Designing a minibinder against an Elsinoe scytalone dehydratase-like domain-containing protein

The target is a scytalone dehydratase-like domain-containing protein from Elsinoe.

Target sequence: MASQANIITFEDDQAFRQLSYSWATSYDTKNWDLLSSICTTEVQTLYSALDARLGDKTVPKADYISFFSSDASLGDKRVRTQHLLGAVQFEKTGSDEAVGHWQIQAAHYRTLADGSVKEWTSASYVDHIYERVDGQWKFGGLKPHTKLWERGHVLDVIGQFD

Starting binder sequence: GLSKAELLRSWLRKMYKKLLPHIAESEEELKAAEEVFDATMEELEEAVEGVEFEDPLDQVPIFIDILEEKSKGFSKRTQTSLIFIAALILVL

The two are predicted to dock like this:
Amino acid sequence: MASQANIITFEDDQAFRQLSYSWATSYDTKNWDLLSSICTTEVQTLYSALDARLGDKTVPKADYISFFSSDASLGDKRVRTQHLLGAVQFEKTGSDEAVGHWQIQAAHYRTLADGSVKEWTSASYVDHIYERVDGQWKFGGLKPHTKLWERGHVLDVIGQFD
Amino acid sequence: GLSKAELLRSWLRKMYKKLLPHIAESEEELKAAEEVFDATMEELEEAVEGVEFEDPLDQVPIFIDILEEKSKGFSKRTQTSLIFIAALILVL
């Protein structure tokens, strides 16, 4: 039976957009404090849509942030990114839970010692999960899926070693 | 410099070193997970010796297959978490 949870208010819509903007901005500006401030205590990392063996997990937000803030990952200041969110469709899945189905292109660049630039860009979809906790919407997790195309290669930009 | 295939393997070592302490529930489990990771990397290096990949990321499924077999002694939660780390390169 459909519930009243399907109703998305204007205020809900605005909160979801602000959370997803902050998510993308935190990655692209390497502002991990901002990312921590918008997250629920535990974050749903629903990666099974990429590969069934990856599974779906809920992890402490500190662990989630550590995946990306490492200097082996997006924490490397020579890696510059833009996680560009496109069109979205929102779906309220409960009174305190909603999903945003986002288009995304994630551009990644690495500047080499000689000044030249390597690129990797991935185009796909990502669901953002929003959870209301104590009356406040938070970023509760993500589900990347539906890879469309890419340009360049991740190993041209990620995994630099000294 | 390293080839892309070698870069992926070096990335795996760095990420597992950083993330295994977050997965393991005890010092004994951490030591066991480190041993399983080391054994998995040794077998991967043997399996891919002399292999030419069109995409160096094709090593990830091979690594996961080996890791899945060597990690059967852990709980399902721990085994799933161990495999999860290998996939992080796909979600950046």

Nothing here rests on measurement: every structure and every effect on binding is a prediction.

Problem: What does p.Phe84His/p.Ala87Leu, in the binder's fourth helix, do to the starting design?

Solution: Predicted affinity is about the same, so the starting design remains the incumbent. The more polar His84 keeps the phenylalanine's contact with target Tyr47 but trades Thr45 and Phe67 for Leu54. The larger Leu87 reaches beyond target Leu54 to Asp51 and Arg53. These gains and losses may cancel.

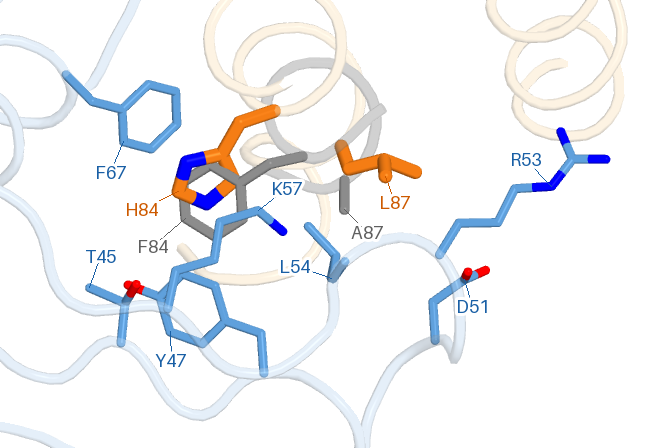
The mutations p.Phe84His/p.Ala87Leu, with old side chains in gray, new ones in orange, and target residues including Tyr47, Leu54 and Phe67 in blue. Each close-up shows one of several predicted models, with close polar atoms joined by dashes; the text goes by what most predictions agree on, which may be fewer bonds.

Problem: How does p.Asp55Thr/p.Glu68Ala fare, removing negative charges from a binder loop and helix 3?

Solution: Computed binding goes down, and the mutant is dropped. Binder residue 55 only grazes target His153 in either form, and residue 68 has no lasting partner on the target, so the contacts leave the decline unexplained.

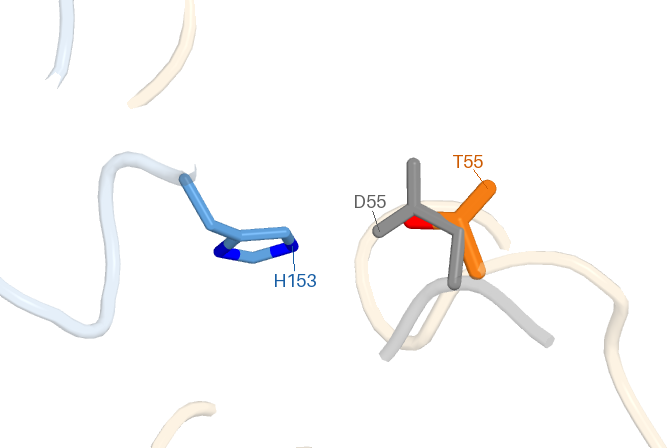
The mutation p.Asp55Thr beside target His153.

Problem: What follows from p.Lys4Trp, near the start of binder helix 1?

Solution: Predicted affinity falls, so lysine stays. Lys4 lies against target Leu155 and forms a salt bridge with Asp156. Tryptophan touches target His153 and Asp156, but has no charge to pair and leaves Leu155. The cost may come from those losses or from accommodating a bulky ring.

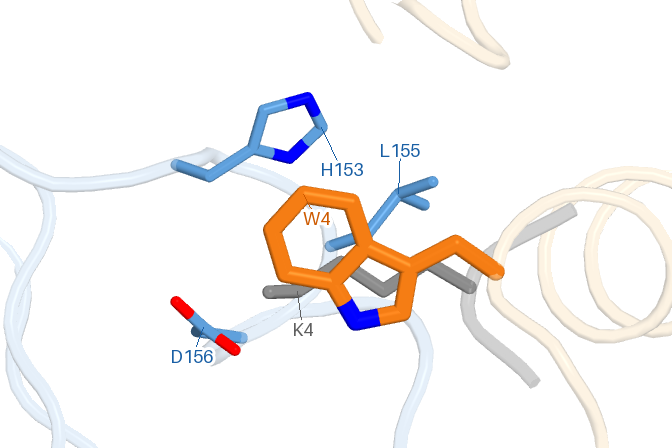
The mutation p.Lys4Trp with target His153, Leu155 and Asp156.

Problem: What if one aromatic residue replaces another in helix 1, as in p.Trp11Tyr?

Solution: Computed binding holds level, and the incumbent keeps Trp11. Both side chains hydrogen-bond to the backbone of target Ala72 and rest on Ile158, while tyrosine exchanges target Phe161 for Gly159. An aromatic ring bearing a hydrogen-bond donor seems to serve in either form.

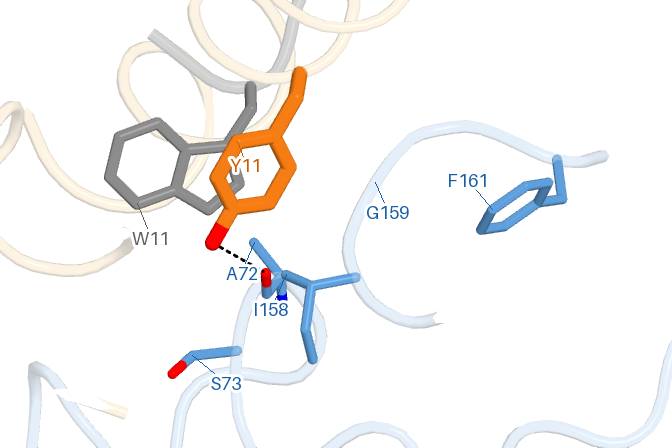
The mutation p.Trp11Tyr among target Ala72, Ile158, Gly159 and Phe161.

Problem: How does p.Lys18Thr/p.Leu92Met, altering helix 1 and the binder's last residue, compare?

Solution: This mutant is predicted to bind about equally well and is not adopted. Binder residue 18 barely reaches the target before or after. Met92 preserves leucine's contacts with target Phe68, Leu74, Trp120 and Ile158, adds Ser73, and retains the hydrogen bonds from its backbone to target His83 and His108. A flexible nonpolar chain apparently suits this pocket too.

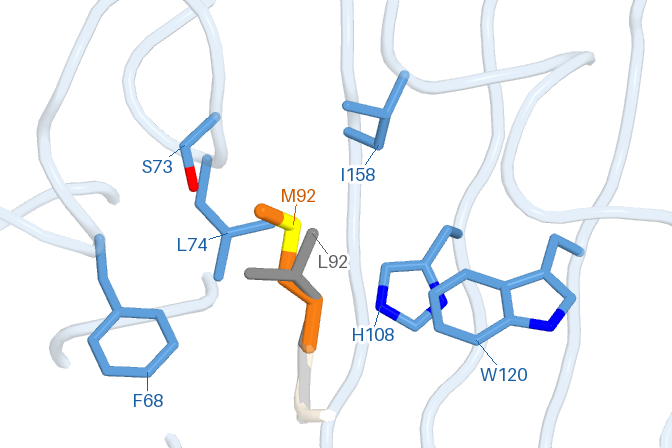
The mutation p.Leu92Met amid target Phe68, Leu74, Trp120 and Ile158.

Problem: What comes of p.Leu8Ile/p.Val91Ile, which puts isoleucine in helix 1 and in the binder's tail?

Solution: The pair is predicted to impair binding and is discarded. Residue 8 still meets target Leu155, and residue 91 still meets target Tyr47, Leu50 and Phe68. Elsewhere, however, binder Pro56 loses target Leu155, and target Arg53 loses both its contact with binder Ile64 and its salt bridge with binder Asp65. The altered shapes may displace helix 3, though neither mutation can be singled out.

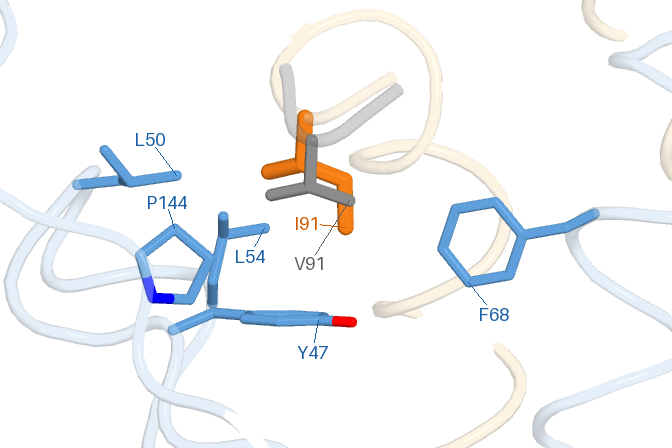
The mutation p.Val91Ile with target Tyr47, Leu50 and Phe68.

Problem: What is the effect of p.Lys31Glu/p.Leu92Ile, a charge reversal in helix 2 with a change of branching at the binder's tip?

Solution: Predicted affinity scarcely moves, and the incumbent stands. Residue 31 makes no stable target contact with either charge. Ile92 keeps leucine's nonpolar partners and adds target Ser73, but the backbone hydrogen bonds to target His83 and His108 disappear. New contacts from binder Trp11 to target Val154 and Leu155 may compensate.

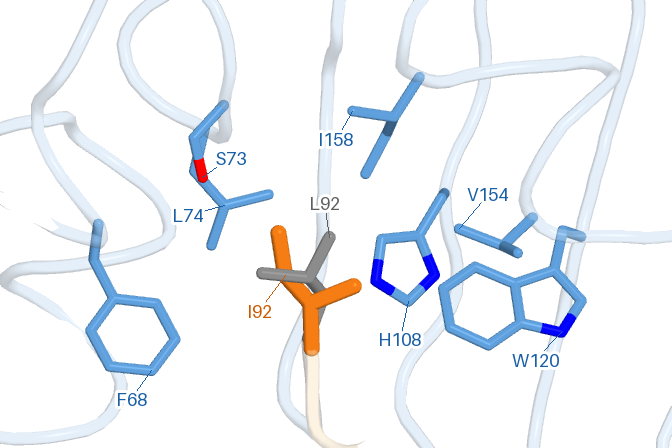
The mutation p.Leu92Ile near target Phe68, Leu74, His108 and Trp120.

Problem: What happens when p.Leu19Asn puts an amide in place of a nonpolar side chain in helix 1?

Solution: Predicted affinity rises, and this mutant becomes the incumbent. Leucine simply rests on target Phe67, whereas asparagine keeps that contact and hydrogen-bonds to target Ser66. The amide plausibly suits a spot where a hydroxyl adjoins an aromatic ring. Contacts also shift elsewhere, with binder Met15 gaining target Ser70 and binder Arg77 gaining target Pro60.

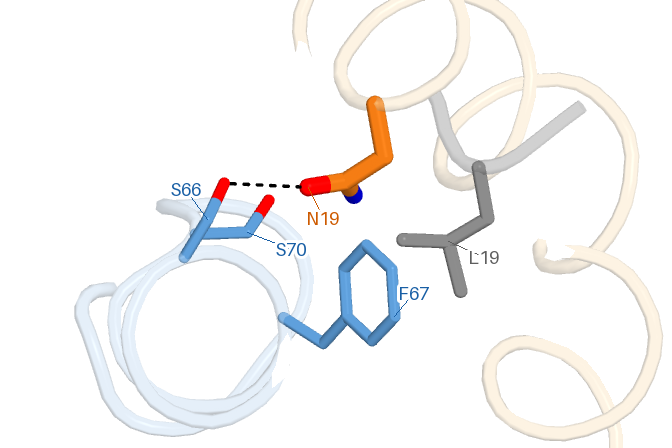
The mutation p.Leu19Asn beside target Ser66, Phe67 and Ser70.

Problem: One helical turn away, how does p.Met15Trp turn out?

Solution: This mutant is predicted to bind far worse, so Met15 stays. Methionine fits against target Phe67, Ser70, Ala72 and Ser73, of which tryptophan retains only Phe67. Binder Asn19 and Ile23 also lose Phe67, and binder Asp55 loses a hydrogen bond to target His153. The rigid ring is probably too large and pushes the surfaces apart.

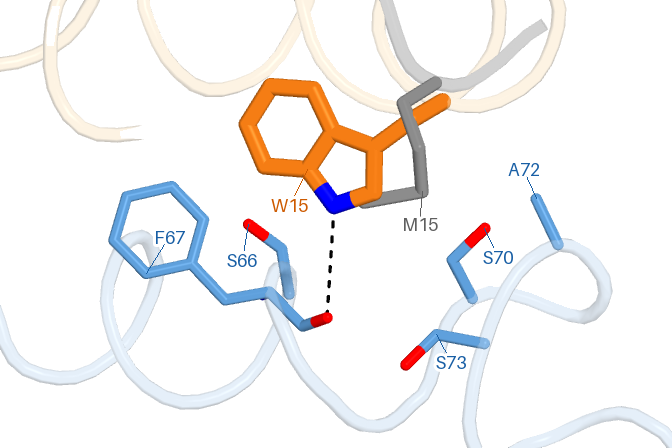
The mutation p.Met15Trp with target Phe67, Ser70, Ala72 and Ser73.

Problem: What should we expect from p.Thr80Asn/p.Leu90Tyr, both in binder helix 4?

Solution: Computed binding goes up, and both mutations join the incumbent. Asn80 keeps threonine's contact with target Lys57 and adds a hydrogen bond to the backbone of Thr58, in a target strand. Tyr90 lies on target Leu54, as leucine does. Binder Ser81, Ile83 and Ile89 gain contacts too. An amide pairing with exposed strand backbone is an attractive explanation, but neither mutation is tested alone.

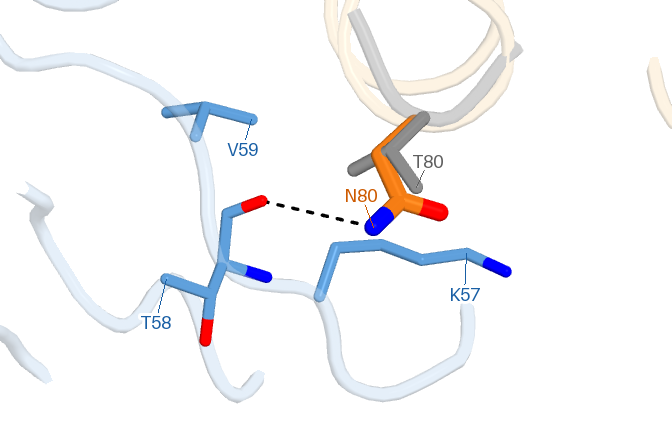
The mutation p.Thr80Asn alongside target Lys57, Thr58 and Val59.

Problem: Where does p.Lys4Ser/p.Arg77Met lead, taking positive charges from helices 1 and 4?

Solution: Predicted binding is essentially unchanged, and neither mutation is kept. Ser4 gives up the salt bridge to target Asp156 and only brushes Leu155. Met77 keeps arginine's contact with target Pro60 and adds Glu42 and Val59. Either that extra packing offsets the loss, or the salt bridge matters little and the earlier tryptophan's trouble lies in its bulk.

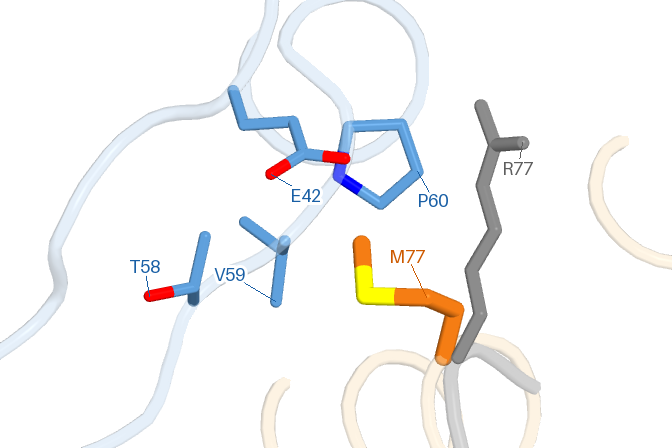
The mutation p.Arg77Met near target Glu42, Val59 and Pro60.

Problem: How does the binder respond to p.Leu88Ser, which puts a small polar side chain in helix 4?

Solution: The mutation is predicted to improve binding and is carried forward. Leucine contacts target Phe67 and Phe68. Serine lets go of Phe68, keeps Phe67, and both touches and hydrogen-bonds to target Tyr47. Binder Asn19 meanwhile trades its packing against target Phe67 for a hydrogen bond to that residue's backbone. Even an aromatic patch can offer a polar partner, and the smaller side chain may also let the helices settle differently.

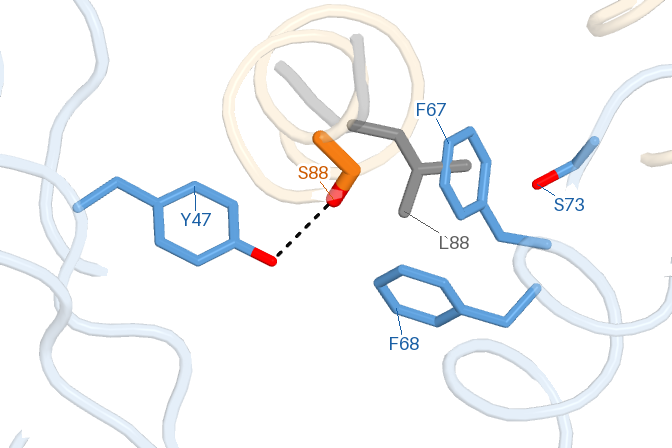
The mutation p.Leu88Ser among target Tyr47, Phe67 and Phe68.

Problem: Next door, what does shortening a side chain through p.Ile89Val do?

Solution: Computed affinity stays about where it is, and Ile89 remains. Isoleucine sits against target Val154, which valine hardly reaches. Binder Trp11 shifts from target Phe67 toward Val154, Leu155 and Gly159, perhaps making up the difference.

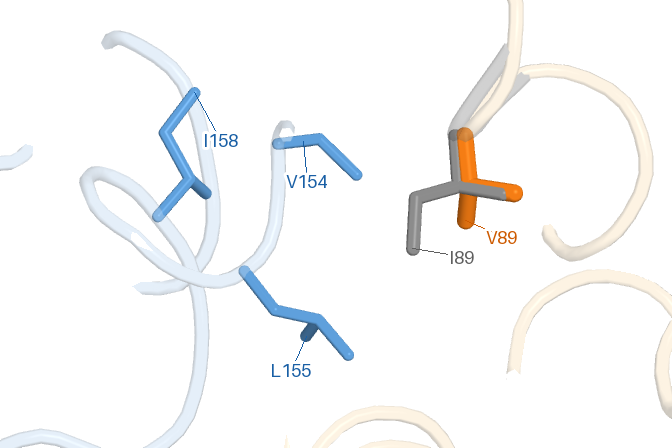
The mutation p.Ile89Val with target Val154, Leu155 and Ile158.

Problem: And what of p.Ile23Met, in binder helix 1?

Solution: No clear change in binding is predicted, so the incumbent stays. Both side chains merely skim target Asp63, which suggests that this exchange has little to act on.

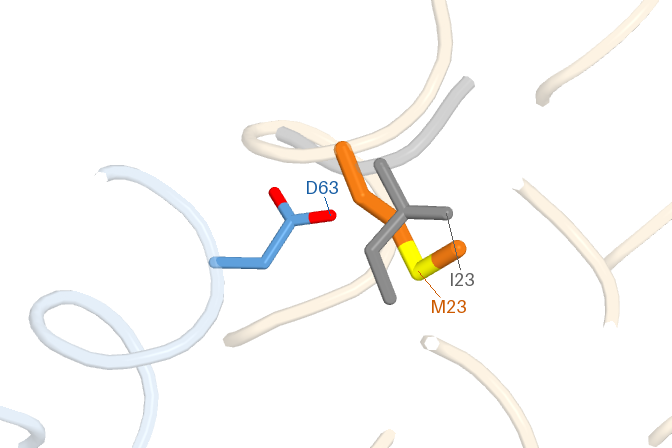
The mutation p.Ile23Met beside target Asp63.

Problem: What results when p.Leu7Gly removes a side chain from helix 1?

Solution: The mutant is predicted to bind much as before and is not taken up. Leucine's contact with target Phe161 vanishes, and glycine supplies no stable replacement, so that contact appears dispensable.

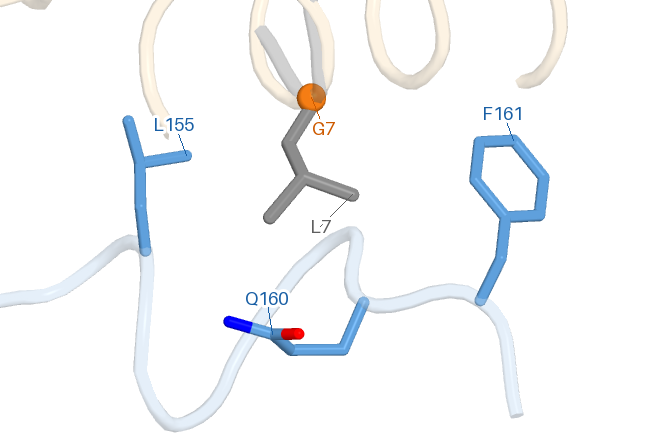
The mutation p.Leu7Gly near target Leu155, Gln160 and Phe161.

The best design of the series carries p.Leu19Asn/p.Thr80Asn/p.Leu88Ser/p.Leu90Tyr. It is predicted to bind far better than the start, and its interface is modelled with confidence.

Final binder sequence: GLSKAELLRSWLRKMYKKNLPHIAESEEELKAAEEVFDATMEELEEAVEGVEFEDPLDQVPIFIDILEEKSKGFSKRTQNSLIFIAASIYVL

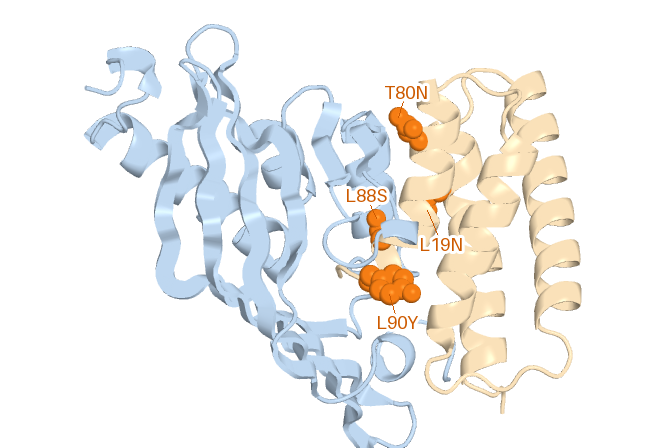
The whole final complex, with the target in pale blue, the binder in pale orange and the side chains that differ from the start as orange spheres.

What, then, does this target want from a binder? The predictions favor nonpolar packing around target Phe67 and Phe68, supplied by the binder's helix 1, helix 4 and tail. In the best design, this means a flexible methionine at 15, an aromatic hydrogen-bond donor at 11, a ring at 84, and a nonpolar residue at 92 reaching target Leu74 and Trp120, where leucine, methionine and isoleucine all appear acceptable.

Around that packing, they favor short polar side chains with a partner in reach: binder Asn19 for target Ser66 and the Phe67 backbone, binder Ser88 for target Tyr47, and binder Asn80, tested only together with Tyr90, for the backbone of target Thr58. The changes tried at binder positions 7, 23 and 89 make little predicted difference. The predictions argue most strongly against tryptophan at binder position 15, and also against tryptophan at 4 and the pairs p.Leu8Ile/p.Val91Ile and p.Asp55Thr/p.Glu68Ala.